Nanobody variants against flagellar protein FlgN

The target is flagellar protein FlgN from Myxococcota: MNAEELVRTMRAALESEREAIRRLDREGVTQAAATKEQILTRVHDAPASERPALVAALSDLKIELRQNLLLLAHARDYLREAIELCHPSGRGRLEAKV

The starting nanobody, numbered sequentially along its chain, is: QVQLVESGGGSVQPGGSLRLSCVVSGYLFDFYSVGWFRQVPGKGLEWVSGINIIIGLTYYADSVKGRFTISQDNAKNTVYLQMNSLKPEDTAMYYCAANFVTVVFNPDRAYWGKGTQVTVSS

Computed backbone of the complex, before any changes:
């Protein structure tokens, strides 16, 4: 993965994530998280020759990643409350692992 | 390959303190969530604490809240667990683990350290 591909693909995933958060779309949020993880795994595995450009691109993307993570943390609290109203036993083991 | 190395374990008396360190290799430190887990022989892993490196949000299990503090030093690629007011039931092997930032920590896709022993006894 080169830096141009990283920027293009990560920004597309972050836009899709914001759209999913706005709609409270749990499946869309889960898919965006998986996509971001796949992109970062490819960056981790990239050749050392690509690293300086990837580091520069990641510095620029960090602000956008941070903004979406903060939005998601906020929306997750609302999503949990809605689930608890519909499914009172909806607290799970996964919440304890965060 | 990402490597995590825990240190700082040891033996202390009840009420004592220890600080654990987790050094995460590689250039993607800022893009991890890091967690501390503990295990008593013959029992399952128990989640203790976690931190999202990008946003700096910290999380604690109820059993350690108020006694343990997780923190980060990005210049050293290190996550710390300050453990105060230690109790015999805190005796365990302590592991750090890292995921790329996600909504939910997934231990099946985490990188794991080899652990550091903490023993609290009179």
């Amino acid at each position: 993965m080169n830096a141009e591909e990283l920027v293009r693909t990560m920004r597309a995933a972050l836009e899709s994530e914001r759209e999913a958060i706005r709609r409270l779309d749990r499946e869309g949020v889960t898919q965006a998280a998986a996509t971001k993880e796949q992109i970062l795994t490819r960056v981790h595995d990239a050749p050392a020759s690509e690293r300086p450009a990837l580091v520069a691109a990641l510095s620029d993307l960090k602000i956008e990643l941070r903004q979406n993570l903060l939005l998601l943390a906020h929306a997750r609290d609302y999503l949990r409350e809605a689930i608890e109203l519909c499914h009172p036993s909806g607290r799970g083991r996964l919440e304890a692992k965060v | 390959q990402v490597q995590l190395v825990e240190s700082g374990g040891g033996s202390v008396q009840p009420g004592g303190s220890l600080r654990l360190s987790c050094v995460v290799s590689g250039y993607l430190f800022d893009f991890y969530s890091v967690g501390w887990f503990r295990q008593v022989p013959g029992k399952g892993l128990e989640w203790v604490s976690g931190i999202n490196i990008i946003i700096g949000l910290t999380y604690y299990a109820d059993s350690v809240k108020g006694r343990f503090t997780i923190s980060q030093d990005n210049a050293k690629n290190t996550v710390y667990l300050q453990m105060n007011s230690l109790k015999p039931e805190d005796t365990a092997m302590y592991y750090c683990a890292a995921n790329f930032v996600t909504v939910v920590f997934n231990p099946d896709r985490a990188y794991w350290g080899k652990g550091t022993q903490v023993t609290v006894s009179s």

All structures here are computed, and each effect reflects a model's rating of the interface rather than a measurement.

The first variant changes Tyr27 to Leu and Asp30 to Lys in CDR1, and Phe100 to Met in CDR3. It ranks far lower than the starting design, with no reliable binding pose. Tyr27 originally hydrogen-bonds to the backbone of target Val43, Asp30 forms a salt bridge with target Lys62, and Phe100 lies against target Glu37, Leu40 and Thr41. Losing the rings and placing like charges together could each contribute.

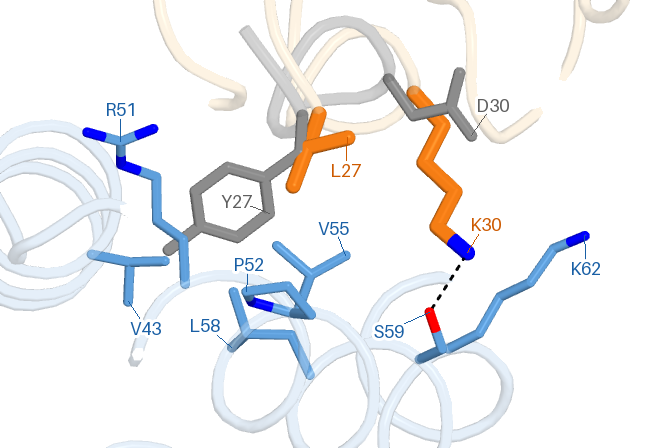
Tyr27 to Leu and Asp30 to Lys near target Val43, Arg51, Val55 and Lys62, with old side chains gray, new ones orange and target residues blue. Only one of the repeated predictions is pictured each time, with dashes for its possible hydrogen bonds; the discussion ignores those that don't recur across predictions.

Tyr27 to Lys and Leu28 to Val, with Ile54 to Val in CDR2, are predicted to impair binding severely. The model cannot place this variant with confidence. Lysine brings a positive charge to where Tyr27 meets target Arg51, while the valines shorten side chains that touch target Val43 and His44 (from Leu28) and Arg66 and Leu69 (from Ile54).

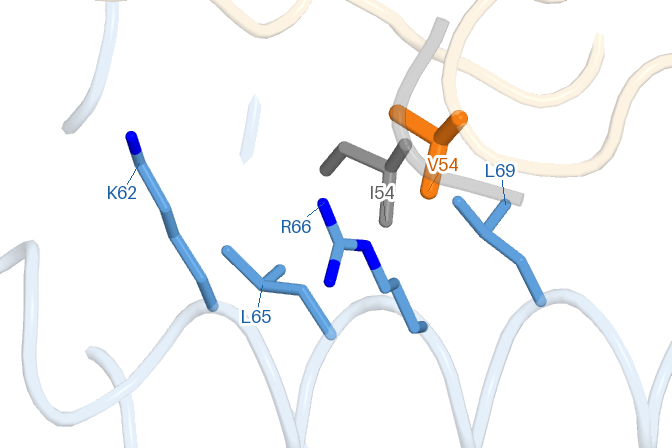
Ile54 to Val beside target Lys62, Leu65, Arg66 and Leu69.

With Leu28 to Phe, Val101 to Gly and Phe105 to His, the design ranks lower. Phe28 keeps the leucine's contacts and also reaches target Val55 and Leu58, but Gly101 gives up packing on target Leu69, and His105 only grazes the target. The binder shifts and Tyr27 loses its hydrogen bond, so the extra contacts may come at a cost to their neighbors.

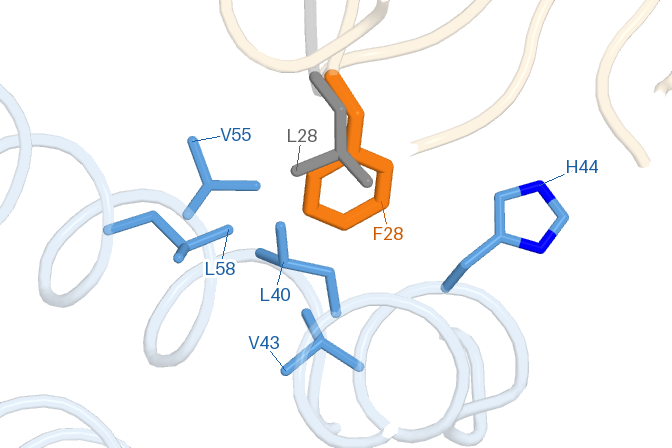
Leu28 to Phe among target Val43, His44, Val55 and Leu58.

Leu28 to Val alone ranks far lower. No dependable pose remains. Valine is also hydrophobic, but it is shorter and branches next to the backbone, which suggests that leucine's reach or shape matters against target Val43 and His44. This edit could by itself account for the second variant's result.

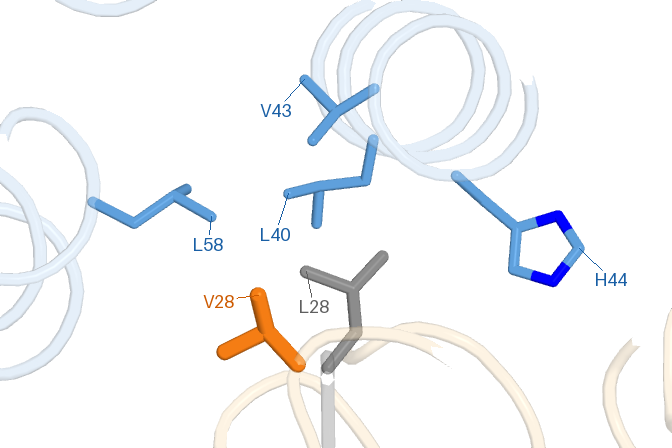
Leu28 to Val, overlaid on the earlier pose, near target Val43 and His44.

Ile55 to Leu, in CDR2, is predicted to improve binding, and the variant becomes the best design so far. Both side chains rest on target Arg66, Leu69 and Leu70. The pose adjusts, and binder Asn52 gains contact with target Val98. Leucine's branching may fit this largely hydrophobic patch better, though the unchanged partners leave the reason open.

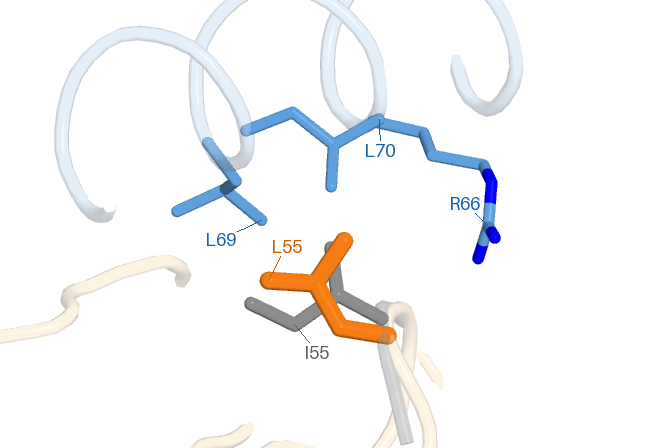
Ile55 to Leu against target Arg66, Leu69 and Leu70.

On that new background, Ser33 to Leu, Val34 to Tyr and Leu55 to Tyr rank far lower. The complex has no convincing pose. Ser33 and Val34 sit near target Val98 beforehand, and all the replacements add bulk, so crowding at the interface or within the nanobody is plausible.

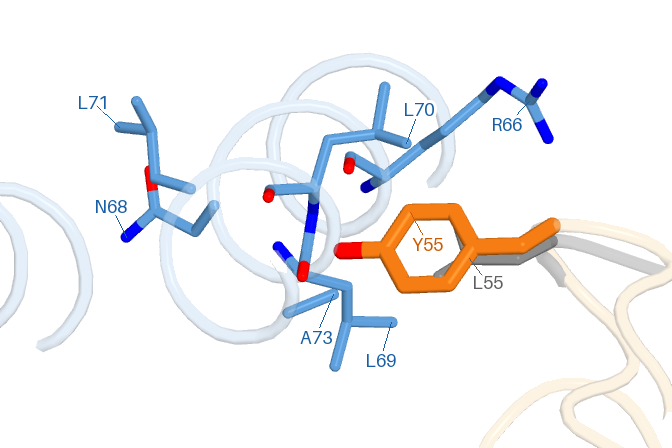
Leu55 to Tyr, overlaid on the earlier pose, near target Arg66, Leu69 and Leu70.

Val34 to Ile, Ile54 to Leu and Val103 to Leu leave the ranking about level. Leu54 keeps the backbone hydrogen bond to target Arg66 and extends its packing to target Lys62 and Leu65. In CDR3, Leu103 stays on target Leu72, trades Arg76 for Ala73 and makes a backbone hydrogen bond with Val98. Ile34 has no stable contact, and losses at target Ala96 and Val98 may offset the gains. The edits are not kept.

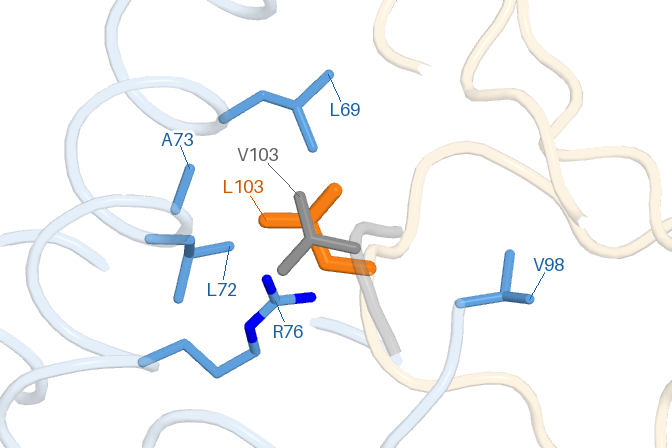
Val103 to Leu near target Leu72, Ala73, Arg76 and Val98.

Val103 to Leu by itself also ranks about the same and is set aside. The leucine again touches target Leu72 and bonds to the backbone of Val98, but lacks valine's contact with Arg76. The longer side chain seems tolerated, with no net gain here.

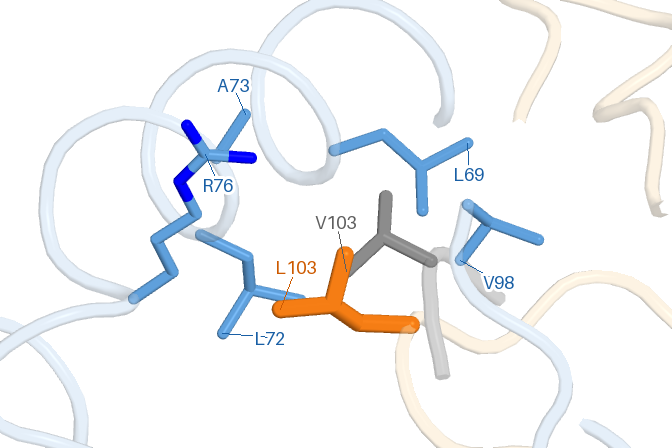
Val103 to Leu as a single edit, near target Leu72, Arg76 and Val98.

Gly50 to Leu and Asn52 to Lys in CDR2, with Arg109 to His in CDR3, are predicted to impair binding. The pose moves, and neither new CDR2 residue holds a contact where the old ones lay near target Val98. His109 replaces the salt bridge to target Glu37 with a hydrogen bond, probably a weaker pairing because histidine is mostly uncharged.

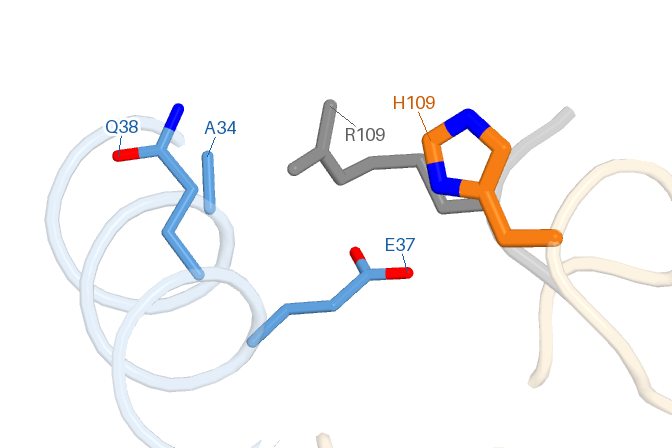
Arg109 to His near target Ala34 and Glu37.

A much lower ranking follows from Phe31 to Met, Ser33 to Tyr and Gly50 to Asn. The Phe31 ring spans target Leu58, Lys62 and Leu65, whereas methionine retains only Leu65. Tyr33 leaves target Val98, Asn50 finds no lasting partner, and in the shifted pose Tyr27 comes away from target Val43. Together the edits appear to unseat CDR1.

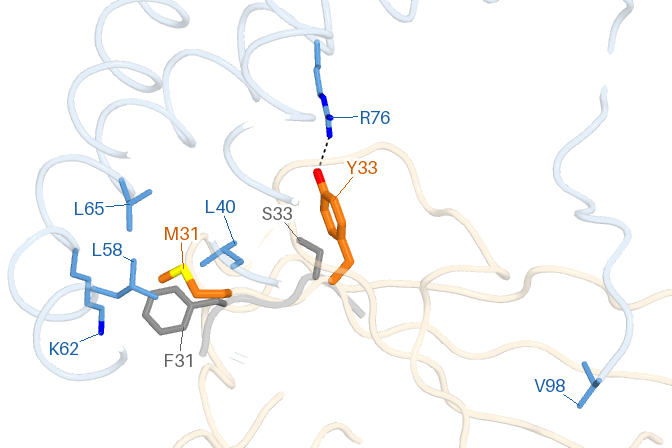
Phe31 to Met and Ser33 to Tyr, with target Leu58, Lys62, Leu65, Arg76 and Val98.

Tyr27 to Asp, Phe100 to Ile and Pro107 to Trp rank far below the best design so far. The new CDR3 residues keep their predecessors' partners, target Glu37 and Leu40 for Ile100 and Pro88 for Trp107. Asp27 touches only target Val55, losing Val43 and Arg51 as the pose shifts. A short, charged side chain on this partly hydrophobic surface is a likely contributor.

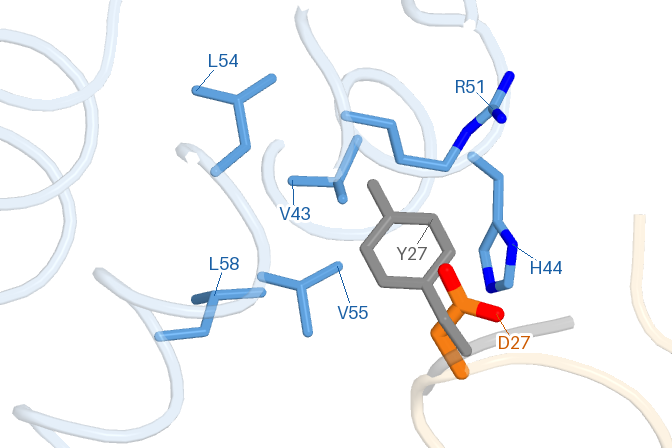
Tyr27 to Asp near target Val43, Arg51 and Val55.

The single edit Phe100 to Arg is predicted to impair binding greatly. Arginine could in principle pair with target Glu37, yet the model finds no trustworthy pose. The phenyl ring covers target Leu40 as well as Glu37, so nonpolar packing appears to matter more here than an opposite charge.

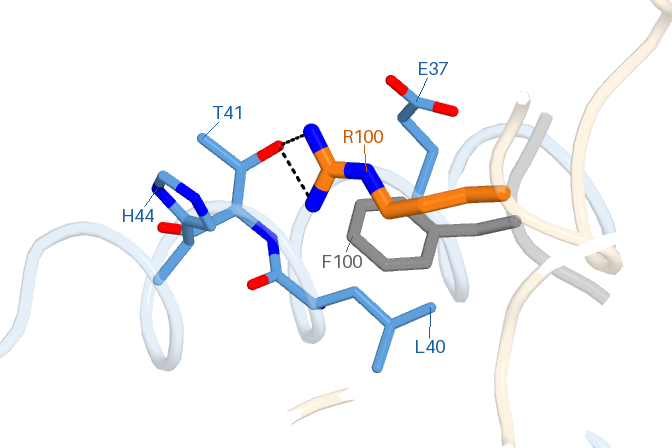
Phe100 to Arg near target Glu37, Leu40, Thr41 and His44.

Combining Tyr27 to Glu, Ser33 to Val and Tyr59 to Gln drops the ranking sharply. Glu27 forms a salt bridge with target Arg51 but loses the hydrogen bond and packing at Val43. As the binder moves, Val33 and Gln59 leave the target's tail around Val98 for its Leu85 to His87 stretch. The new polar contacts apparently do not make up for the old ones.

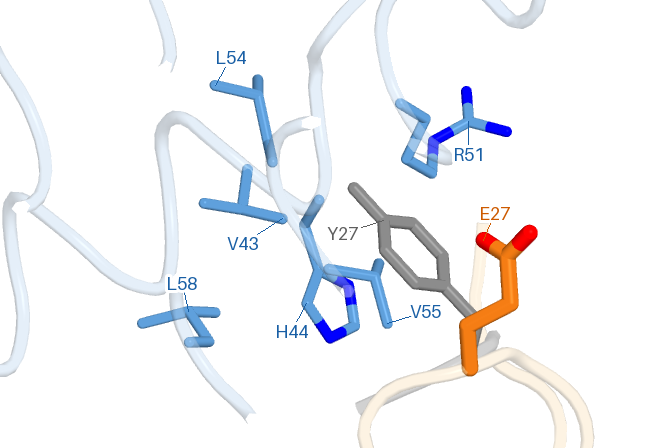
Tyr27 to Glu near target Val43, Arg51 and Val55.

Tyr27 to Arg, Val104 to Leu and Arg109 to Ser also rank far lower. No pose is well supported. Arg27 may be repelled by target Arg51, serine cannot keep the salt bridge to target Glu37, and Leu104 enlarges a residue that touched target Ile83. Their separate effects are unknown.

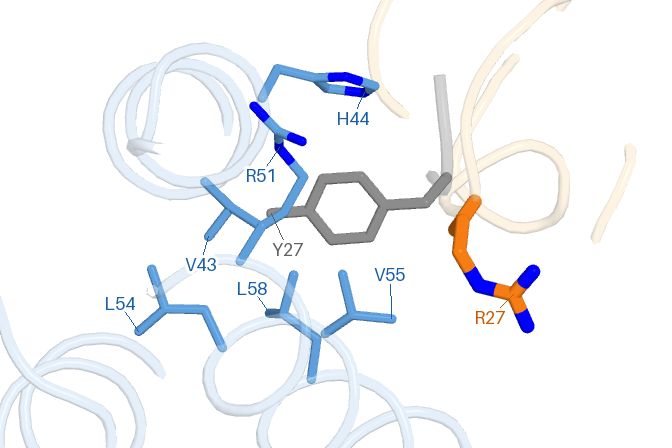
Tyr27 to Arg near target Val43, His44 and Arg51.

For Ser33 to Asn, Leu57 to Glu and Val104 to Pro, the prediction is impaired binding. Asn33 loses target Val98, and position 57 has no steady contact before or after. Pro104 leaves target Ile83, and neighboring Val103 moves toward target Ala33 and Glu37, suggesting that proline redirects CDR3.

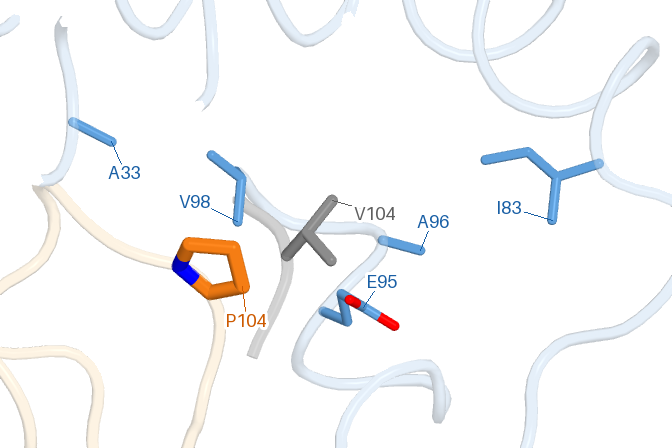
Val104 to Pro, with target Ala33 and Ile83.

Asn52 to Val, made alone, ranks lower. Asparagine touches target Val98, while valine merely brushes target Leu69. Binder Ile54 also loses Leu69, and Tyr59 loses target Lys97. The small polar side chain may help hold CDR2 in shape.

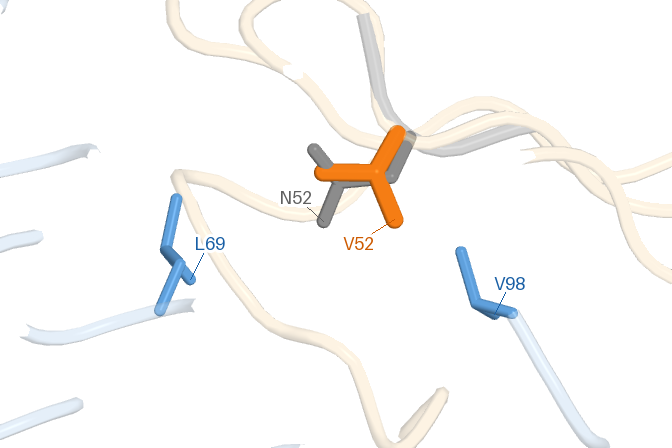
Asn52 to Val, with target Leu69 and Val98.

Ile54 to Leu, Val103 to Leu and Phe105 to Pro rank far higher, giving a new best design so far. Leu54 spreads over target Lys62, Leu65, Arg66 and Leu69, and Leu103 now covers target Leu69, Leu72, Ala73 and Arg76. Pro105 gives up phenylalanine's contacts with target Ala96 and Val98, while binder Gln1 and Ser25 gain hydrogen bonds to target Asp45 and His44, respectively. These leucines brought no gain earlier alongside Val34 to Ile, so proline may let CDR3 seat more fully on the helix, but it is never tested alone.

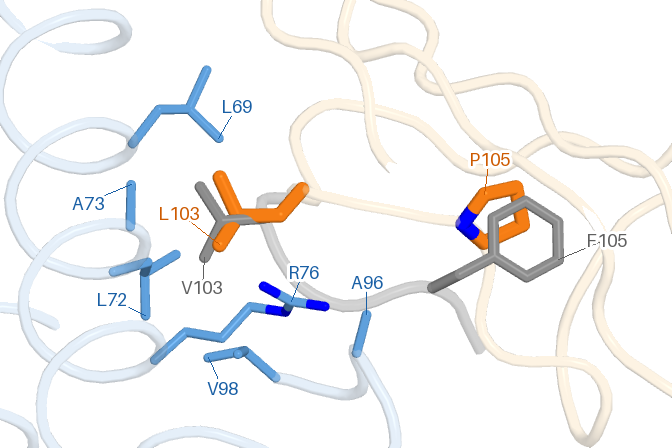
Val103 to Leu and Phe105 to Pro, with target Leu69, Leu72, Ala73, Arg76, Ala96 and Val98.

From there, Tyr32 to Trp, Leu54 to Trp and Leu103 to Ile are predicted to impair binding substantially. Trp54 reaches no new partners despite its size, Trp32 loses a marginal contact with target His44, and Ile103 lets go of target Leu69 and Arg76. The new hydrogen bonds from Gln1 and Ser25 vanish too, suggesting a poorer overall fit.

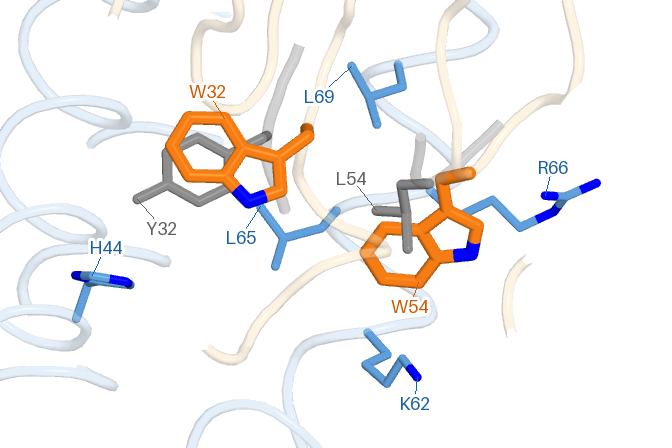
Leu54 to Trp and Tyr32 to Trp, with target His44, Lys62, Leu65, Arg66 and Leu69.

The best design overall carries Ile54 to Leu, Ile55 to Leu, Val103 to Leu and Phe105 to Pro. It ranks far higher than the start, with a confidently predicted interface. Its sequence is: QVQLVESGGGSVQPGGSLRLSCVVSGYLFDFYSVGWFRQVPGKGLEWVSGINILLGLTYYADSVKGRFTISQDNAKNTVYLQMNSLKPEDTAMYYCAANFVTLVPNPDRAYWGKGTQVTVSS

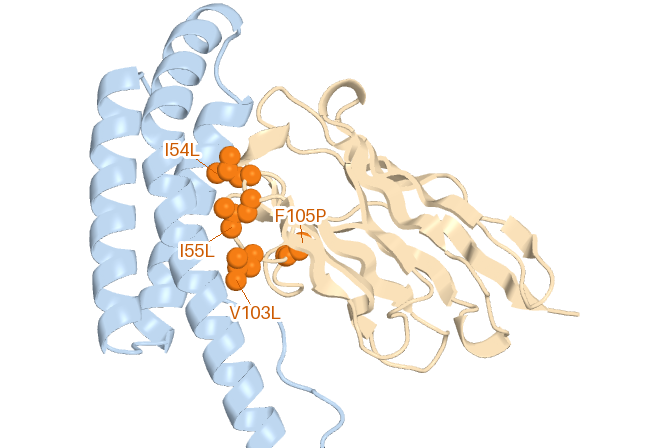
The final complex, with the target pale blue, the binder pale orange and side chains that differ from the start as orange spheres.

The predictions favor a binder that lays hydrophobic side chains along FlgN's helices. Leucines at binder positions 54, 55 and 103 cover the target face from Lys62 to Arg76, and do best in combination with Pro105. In CDR1, the favored residues are Tyr27, whose ring packs and whose side chain can hydrogen-bond at target Val43, Leu28 against target Val43 and His44, and Phe31 over target Leu58 and Leu65. Phe100 supplies nonpolar cover for target Leu40. Polar contacts surround this core, including binder Asp30 with target Lys62, Ser25 with target His44 and Asn99 with target Glu37.

The single edits argue against valine at binder positions 28 and 52 and arginine at 100. Every variant replacing Tyr27 ranks far lower, as do those with large aromatics at 54 or 55, though all carry other edits too. Contacts with the target's tail around Ala96 and Val98 appear dispensable, and the predictions give no support to trading helix packing for a new charge pair.